The target is a type II toxin-antitoxin system HicA family toxin from Hyphomicrobiales.

Target sequence: MDKRDRFIAELRNEAKAQGLAFRVSKSKGKGGHATVWVGDRFTTLPSREIDPKTAAKIKKGLGLI

Starting antibody Fv, numbered sequentially along each chain: VH: QVQLVQSGAEVKKPGSSVKVSCKASGGSIISHIFSWVRQAPGQGLEWMGWILLSYDYSNYAQKFQGRVIITADESSNTAYMELNSLKSEDTAVYYCAKSKKDKREGLAQIIDVVFSIWGQGTMVTVSS VL: DIVLTQTPLSLPVSLGDQASISCRSSQSLRYRNRKTYVHWYLQKPGQSPKLLIYKVSKRESGVPDRFSGSGSGTDFTLKISRVEAEDLGVYFCSQDTSLGTVTFGAGTKLELK

Structure prediction before any mutation:
Amino acid sequence: MDKRDRFIAELRNEAKAQGLAFRVSKSKGKGGHATVWVGDRFTTLPSREIDPKTAAKIKKGLGLI
Amino acid sequence: QVQLVQSGAEVKKPGSSVKVSCKASGGSIISHIFSWVRQAPGQGLEWMGWILLSYDYSNYAQKFQGRVIITADESSNTAYMELNSLKSEDTAVYYCAKSKKDKREGLAQIIDVVFSIWGQGTMVTVSS
Amino acid sequence: DIVLTQTPLSLPVSLGDQASISCRSSQSLRYRNRKTYVHWYLQKPGQSPKLLIYKVSKRESGVPDRFSGSGSGTDFTLKISRVEAEDLGVYFCSQDTSLGTVTFGAGTKLELK
């Protein structure tokens, strides 16, 4: 499992546990970014592994923590 | 203060495509959601999708996924909606609309799709 | 998709009447850590829609205080305390609660008796 795909799966599980709608869409272009939606919020993820500090900041921004 | 001015009415044949423009004045389009909403004669409002140019991200209603392309050009401050494979039921007035400014929390965008400013509408007629 | 059901579809009034329009969603619009997002628009004949109320109860700039919005969960209401001629037209509710997608109610035509 890709490092980013593991994080996306974690976000999806956390959103599901909280009853929040979830969607991911992969970048059509350069950089391989993915857009992740949790409820009314989204963020973009690069194709690389995300360090724990950034991961926590993303979860907080998405309203998961 | 922001105004949205749309391109003129169009008459199209079934199977063709249409591209409607929406030029903003009095403010930049880059950091606002710009939506397209249509209204068939005598009918209600139907959201088609939106673009957030700063993220090069377009979000479409499922009904139009695969037929609609929403784009924007920062240099001309203009949003566009292209609808392909036109059918007679696509006859409608097409509106562009600007939402209020997006908000962020940390690394996430908080999305509010509130149509605060509307263009004047573009009639697209699809007939043989 | 979240379906919004407006009632009534036609609302005949006399000038000066109080008017009340209902918008009911097929799913709860409650979202953890944020408010329900229901918005209201008025479309006068031959004109583009105009925003009246956003985020359930916030009046857009320039909208008279005779317009008020309320509700939560699945049930939302737009009220006009005293109808004026300029208020006639079709009222639409909308929601944008989830995944950045939008649905509209079918509209309520406010018209003279």

All structures and binding effects described here come from computation, not from experiment.

The first mutant is heavy R104N, in CDR-H3, and its predicted effect is negative. Neither arginine nor asparagine holds a steady contact with the target, so direct contacts do not explain the result. The changes appear in CDR-H2, where heavy W50 leaves target W37 and heavy Y55 meets it instead. The starting design remains the incumbent.

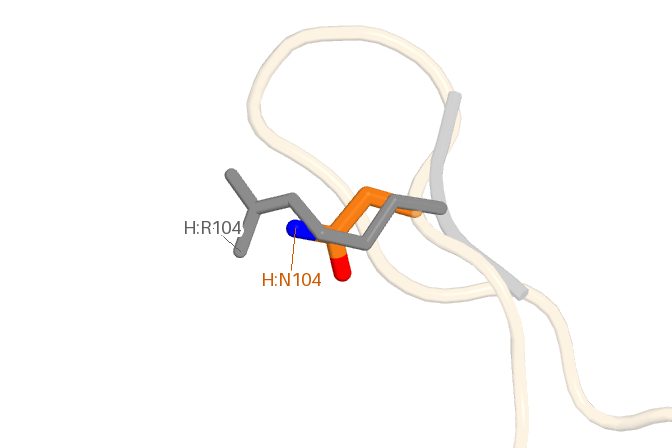
Heavy R104N, with the old side chain gray and the new one orange; target residues, blue in the close-ups, are too distant to appear here. Dashes in these pictures mark polar contacts in a single prediction; the description keeps to bonds found in a majority of the models.

Heavy Q109K, also in CDR-H3, is computed to be unfavorable. Like glutamine, lysine lies against target F42 and pairs with its backbone. With the local contacts intact, the cost may lie in the added positive charge or in shifts around target W37, which loses its packing with heavy W50 and its hydrogen bond to heavy Y57.

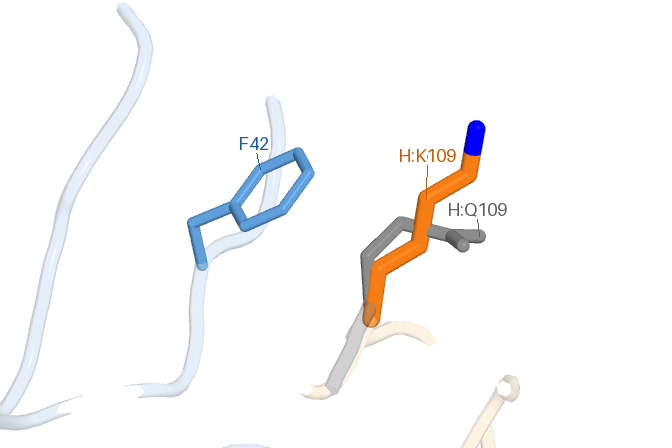
Heavy Q109K beside target F42.

With heavy L52V in CDR-H2, the modelled interface deteriorates sharply. Leucine only grazes target F42, whereas valine settles against target W37, and heavy W50 and Y57 respectively lose their packing and hydrogen bond to that tryptophan. The shorter, beta-branched side chain may gain its contact at the expense of a better aromatic arrangement.

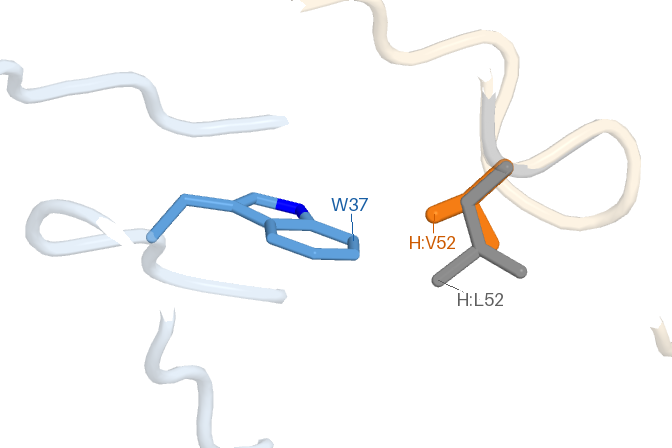
Heavy L52V with target W37, the old binder superimposed on the new pose.

Predicted affinity is lower for light L99K, in CDR-L3. Leucine rests against target A21, F22, R23 and W37 and shares a backbone hydrogen bond with target G39. Lysine keeps none of this, plausibly because a positive charge sits poorly on a largely nonpolar patch bordered by target R23.

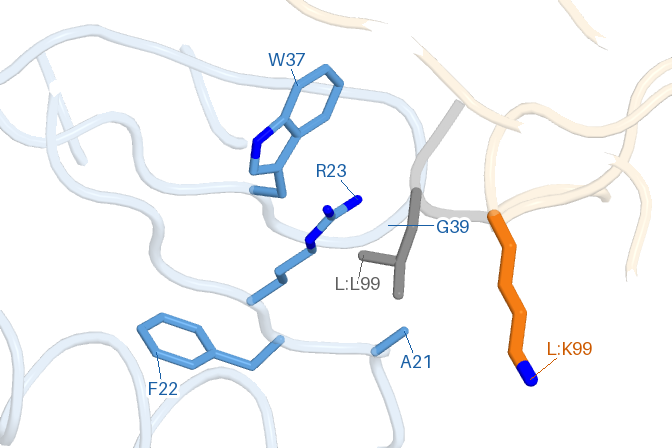
Light L99K with target A21, F22, R23, W37 and G39.

The modelled interaction gets much weaker with heavy L107G, in CDR-H3. The backbone hydrogen bond to target T43 survives, but glycine has no side chain to replace leucine against K57 and I58 on the target helix. Lost hydrophobic contact and a more flexible loop probably both contribute.

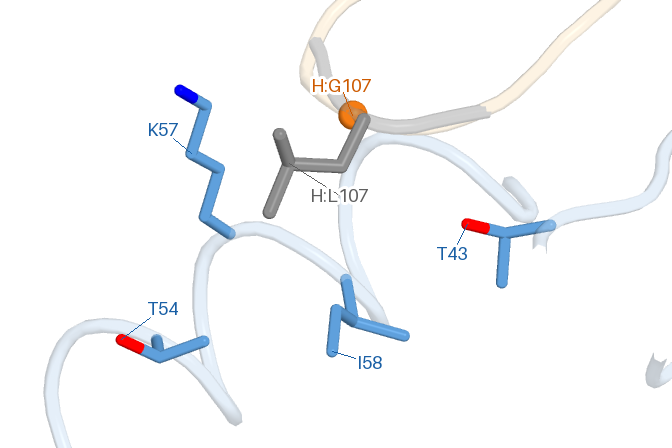
Heavy L107G with target T43, T54, K57 and I58.

One position along, heavy A108S has a negative predicted effect. Alanine fits against target G61 and L62; serine hydrogen-bonds to both backbones but stays packed only against G61. A hydroxyl must give up water to enter an interface, and the new bonds may not repay that cost.

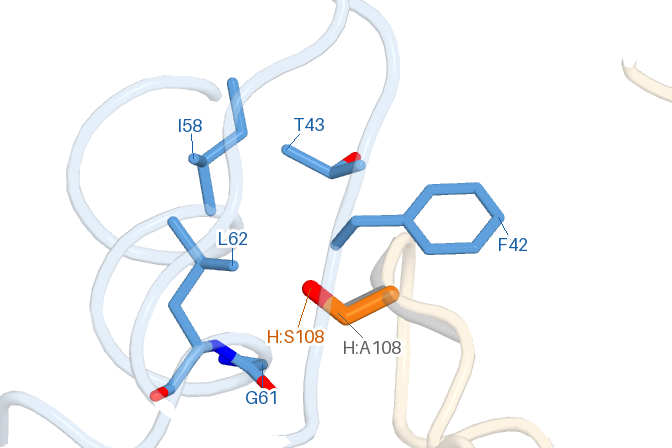
Heavy A108S among target F42, T43, I58, G61 and L62.

Heavy I111R, further along CDR-H3, is computed to be highly unfavorable. Isoleucine contacts the rings of target W37 and F42 while its backbone pairs with that of target D40. The mutant cannot be placed reliably on the target, so its contacts are unknown. A long, charged side chain probably cannot substitute for a compact hydrophobic one on this aromatic surface.

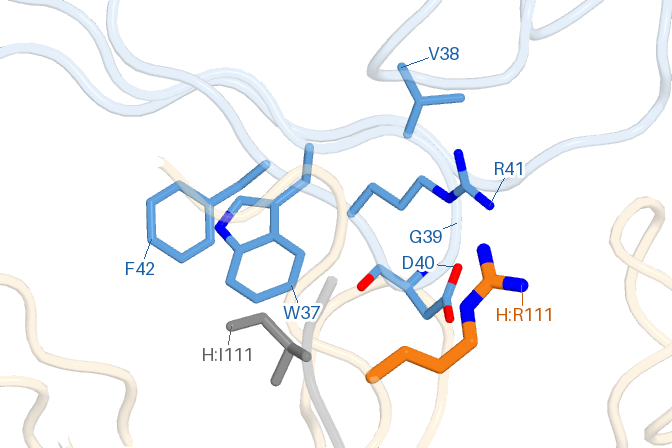
Heavy I111R overlaid on the earlier design's pose, with target residues W37 through F42.

With heavy L107Q, predicted affinity is lower. Glutamine preserves the backbone bond to target T43 but gives up leucine's contact with target K57 and I58, and neighboring heavy A108 comes away from target L62. A polar amide seems a poor match for this face of the helix, though it costs less than glycine does.

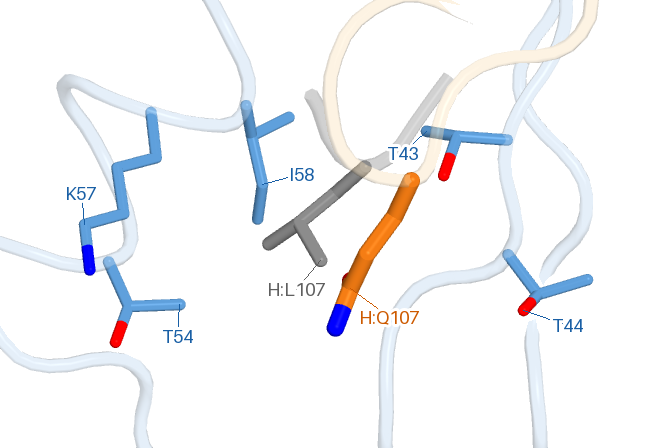
Heavy L107Q with target T43, T44, T54, K57 and I58.

Light L99A leaves predicted affinity about the same. Alanine merely brushes target G39, without leucine's backbone bond there or its spread over target A21, F22, R23 and W37. Those contacts apparently add little on balance, which suggests that lysine's penalty here comes from its own chemistry more than from leucine's absence. The incumbent keeps leucine.

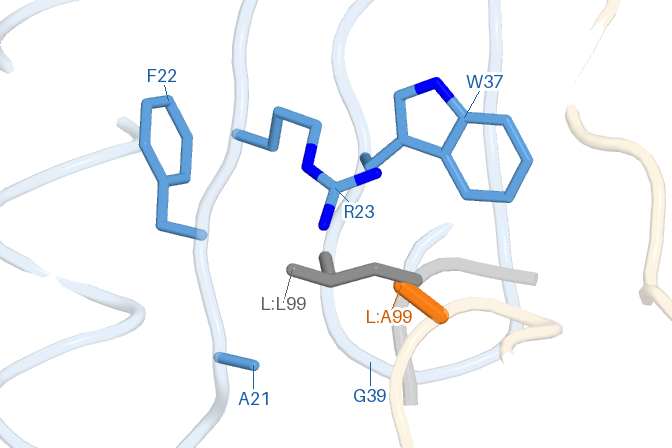
Light L99A with target A21, F22, R23, W37 and G39.

The adjacent CDR-L3 edit, light G100A, is computed to be roughly neutral. Glycine hardly reaches target W37, while alanine sits against target D40, whose backbone now bonds to that of light S98. Meanwhile heavy Y57 and N59 lose hydrogen bonds to target W37 and R23, respectively. Gains and losses may cancel, and the edit is not kept.

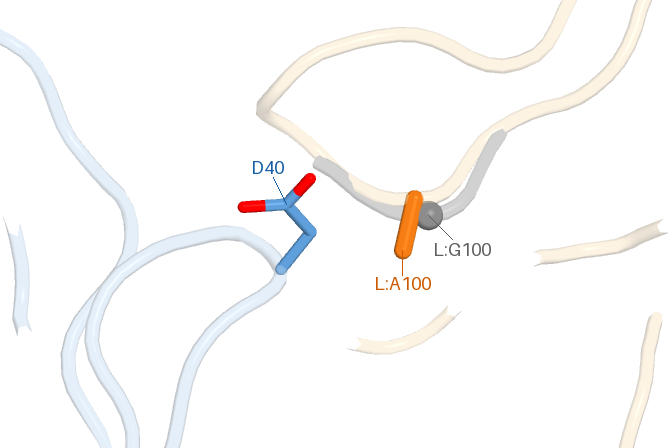
Light G100A with target D40, the old binder superimposed on the new pose.

The modelled interaction holds about steady with heavy Y55N, in CDR-H2. Asparagine lies against target F42 as tyrosine does, so this contact does not seem to need an aromatic ring on the binder's side. The incumbent is unchanged.

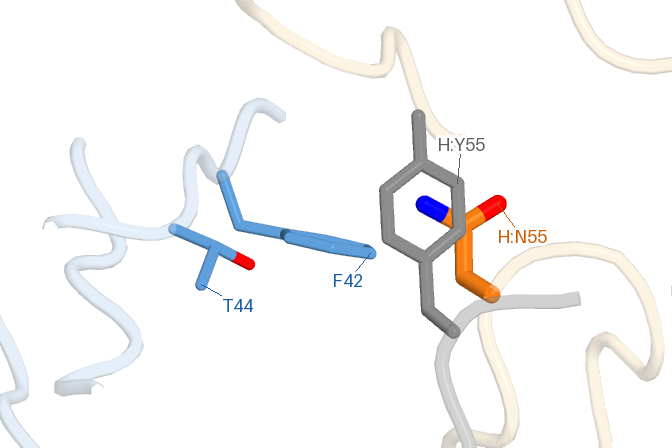
Heavy Y55N near target F42 and T44.

For heavy L107H, the predicted effect is negative. Histidine retains both the backbone bond to target T43 and the packing against target K57 and I58, so the contacts alone give no explanation. Taken with glycine and glutamine, the result suggests that leucine's aliphatic character and shape matter beyond simply reaching the helix.

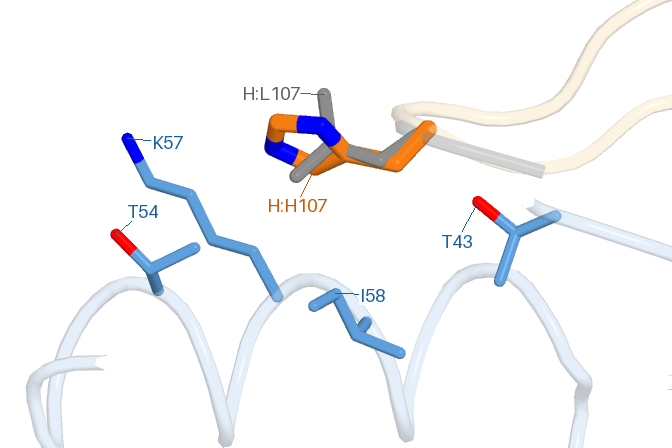
Heavy L107H with target T43, T54, K57 and I58.

With light Y31F in CDR-L1, the modelled interface improves. The ring keeps its contact with target L20 and now also meets target G19, while light T97 gains a backbone hydrogen bond to target D40. Removing the hydroxyl may let the ring settle more comfortably against this nonpolar loop, even though heavy L107 slips off target K57. This mutant becomes the incumbent.

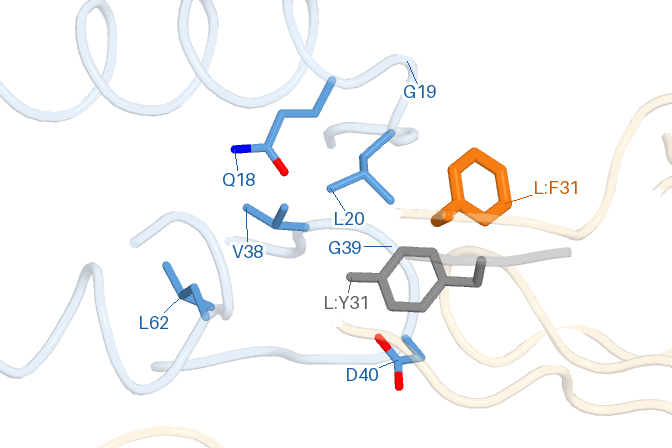
Light Y31F with target Q18, G19, L20, V38, G39, D40 and L62.

On that background, heavy A108V is computed to be unfavorable. Valine touches target G61 and L62 just as alanine does, but target D40 loses its contacts with light Y37 and T97. The extra bulk may nudge the target away from the light chain. Together with serine, this points to a snug site suited to a methyl group.

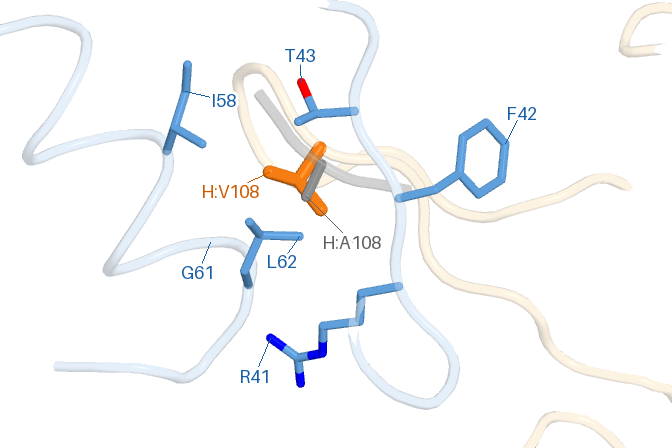
Heavy A108V among target R41, F42, T43, I58, G61 and L62.

Heavy Q109K returns, now on the incumbent carrying light F31, and the modelled interaction gets weaker. Backbone pairing and packing with target F42 again persist, and heavy Y57 again loses its bond to target W37. Light Y37 also parts from target D40. The same result on both backgrounds suggests that lysine unsettles the wider interface, though how is unclear.

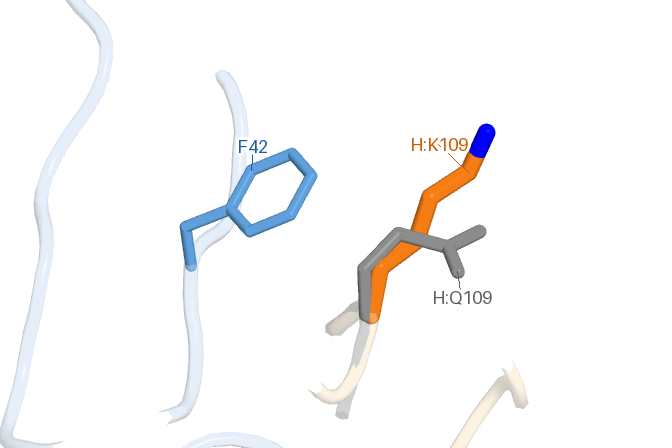
Heavy Q109K shown with target F42.

Predicted affinity is higher for light Y37K, in CDR-L1. Tyrosine lies against target D40 and hydrogen-bonds to it; lysine keeps the packing and forms a salt bridge. Charge complementarity is the likely benefit, and it may also offset repulsion from heavy D112, which now sits close to the same target aspartate. Heavy L107 regains target K57, and light N33 bonds to the backbone of target G63. The edit joins light Y31F in the incumbent.

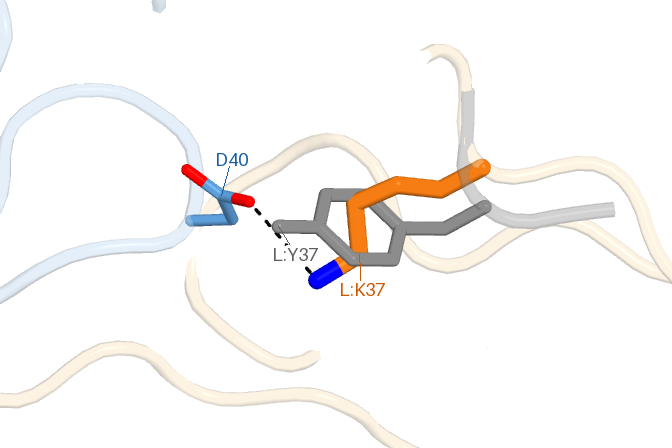
Light Y37K beside target D40.

With heavy I110T in CDR-H3, the modelled interface deteriorates. Isoleucine leans on target R41, whereas the smaller, more polar threonine only skims target D40 and R41. Arginine offers a hydrocarbon stretch as well as a charge, and losing contact with it probably outweighs a new bond from light N33 to the backbone of target I65. The edit is dropped.

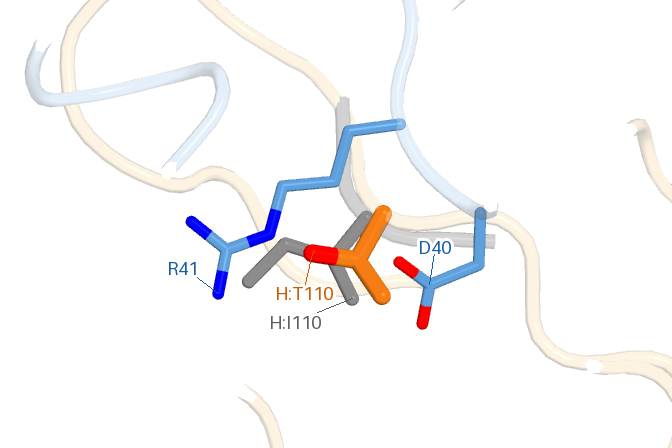
Heavy I110T with target D40 and R41.

The best design overall is light Y31F + Y37K, with a confidently modelled interface and higher predicted affinity than the start: VH: QVQLVQSGAEVKKPGSSVKVSCKASGGSIISHIFSWVRQAPGQGLEWMGWILLSYDYSNYAQKFQGRVIITADESSNTAYMELNSLKSEDTAVYYCAKSKKDKREGLAQIIDVVFSIWGQGTMVTVSS VL: DIVLTQTPLSLPVSLGDQASISCRSSQSLRFRNRKTKVHWYLQKPGQSPKLLIYKVSKRESGVPDRFSGSGSGTDFTLKISRVEAEDLGVYFCSQDTSLGTVTFGAGTKLELK

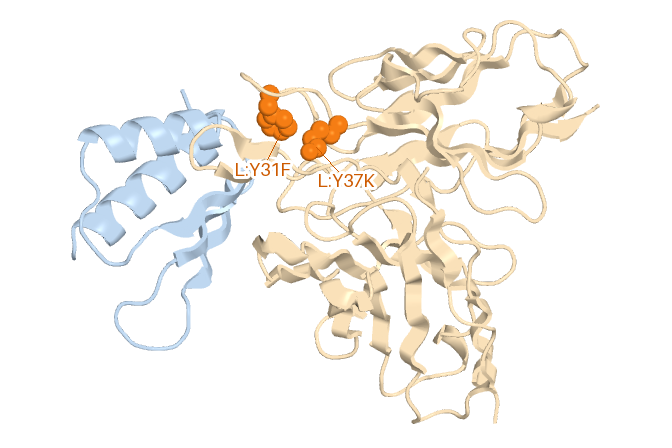
The whole final complex, with the target pale blue, the binder pale orange and the side chains that differ from the start as orange spheres.

Against this target, the predictions favor a CDR-H3 that hydrogen-bonds through its backbone along target D40 to T43 and covers the neighboring surface with aliphatic side chains. That means heavy L107 on target K57 and I58, a small heavy A108 on target G61 and L62, heavy I110 on target R41, and heavy I111 on target W37 and F42. Neutral glutamine is preferred to lysine at heavy 109. In CDR-H2, heavy W50 and Y57 supply aromatic contact with target W37, and leucine is strongly preferred to valine at heavy 52.

On the light chain, the predictions favor a nonpolar ring at 31 beside target L20 and a positive charge at 37, which joins light R34 in pairing with target D40. Light 99 tolerates alanine, as does light 100, and heavy 55 accepts asparagine, all without predicted gain. The computed results argue against positive charge at light 99 or heavy 111, a smaller or more polar residue at heavy 107 or 110, added bulk or polarity at heavy 108, and asparagine in place of heavy R104, even though that arginine has no steady partner on the target.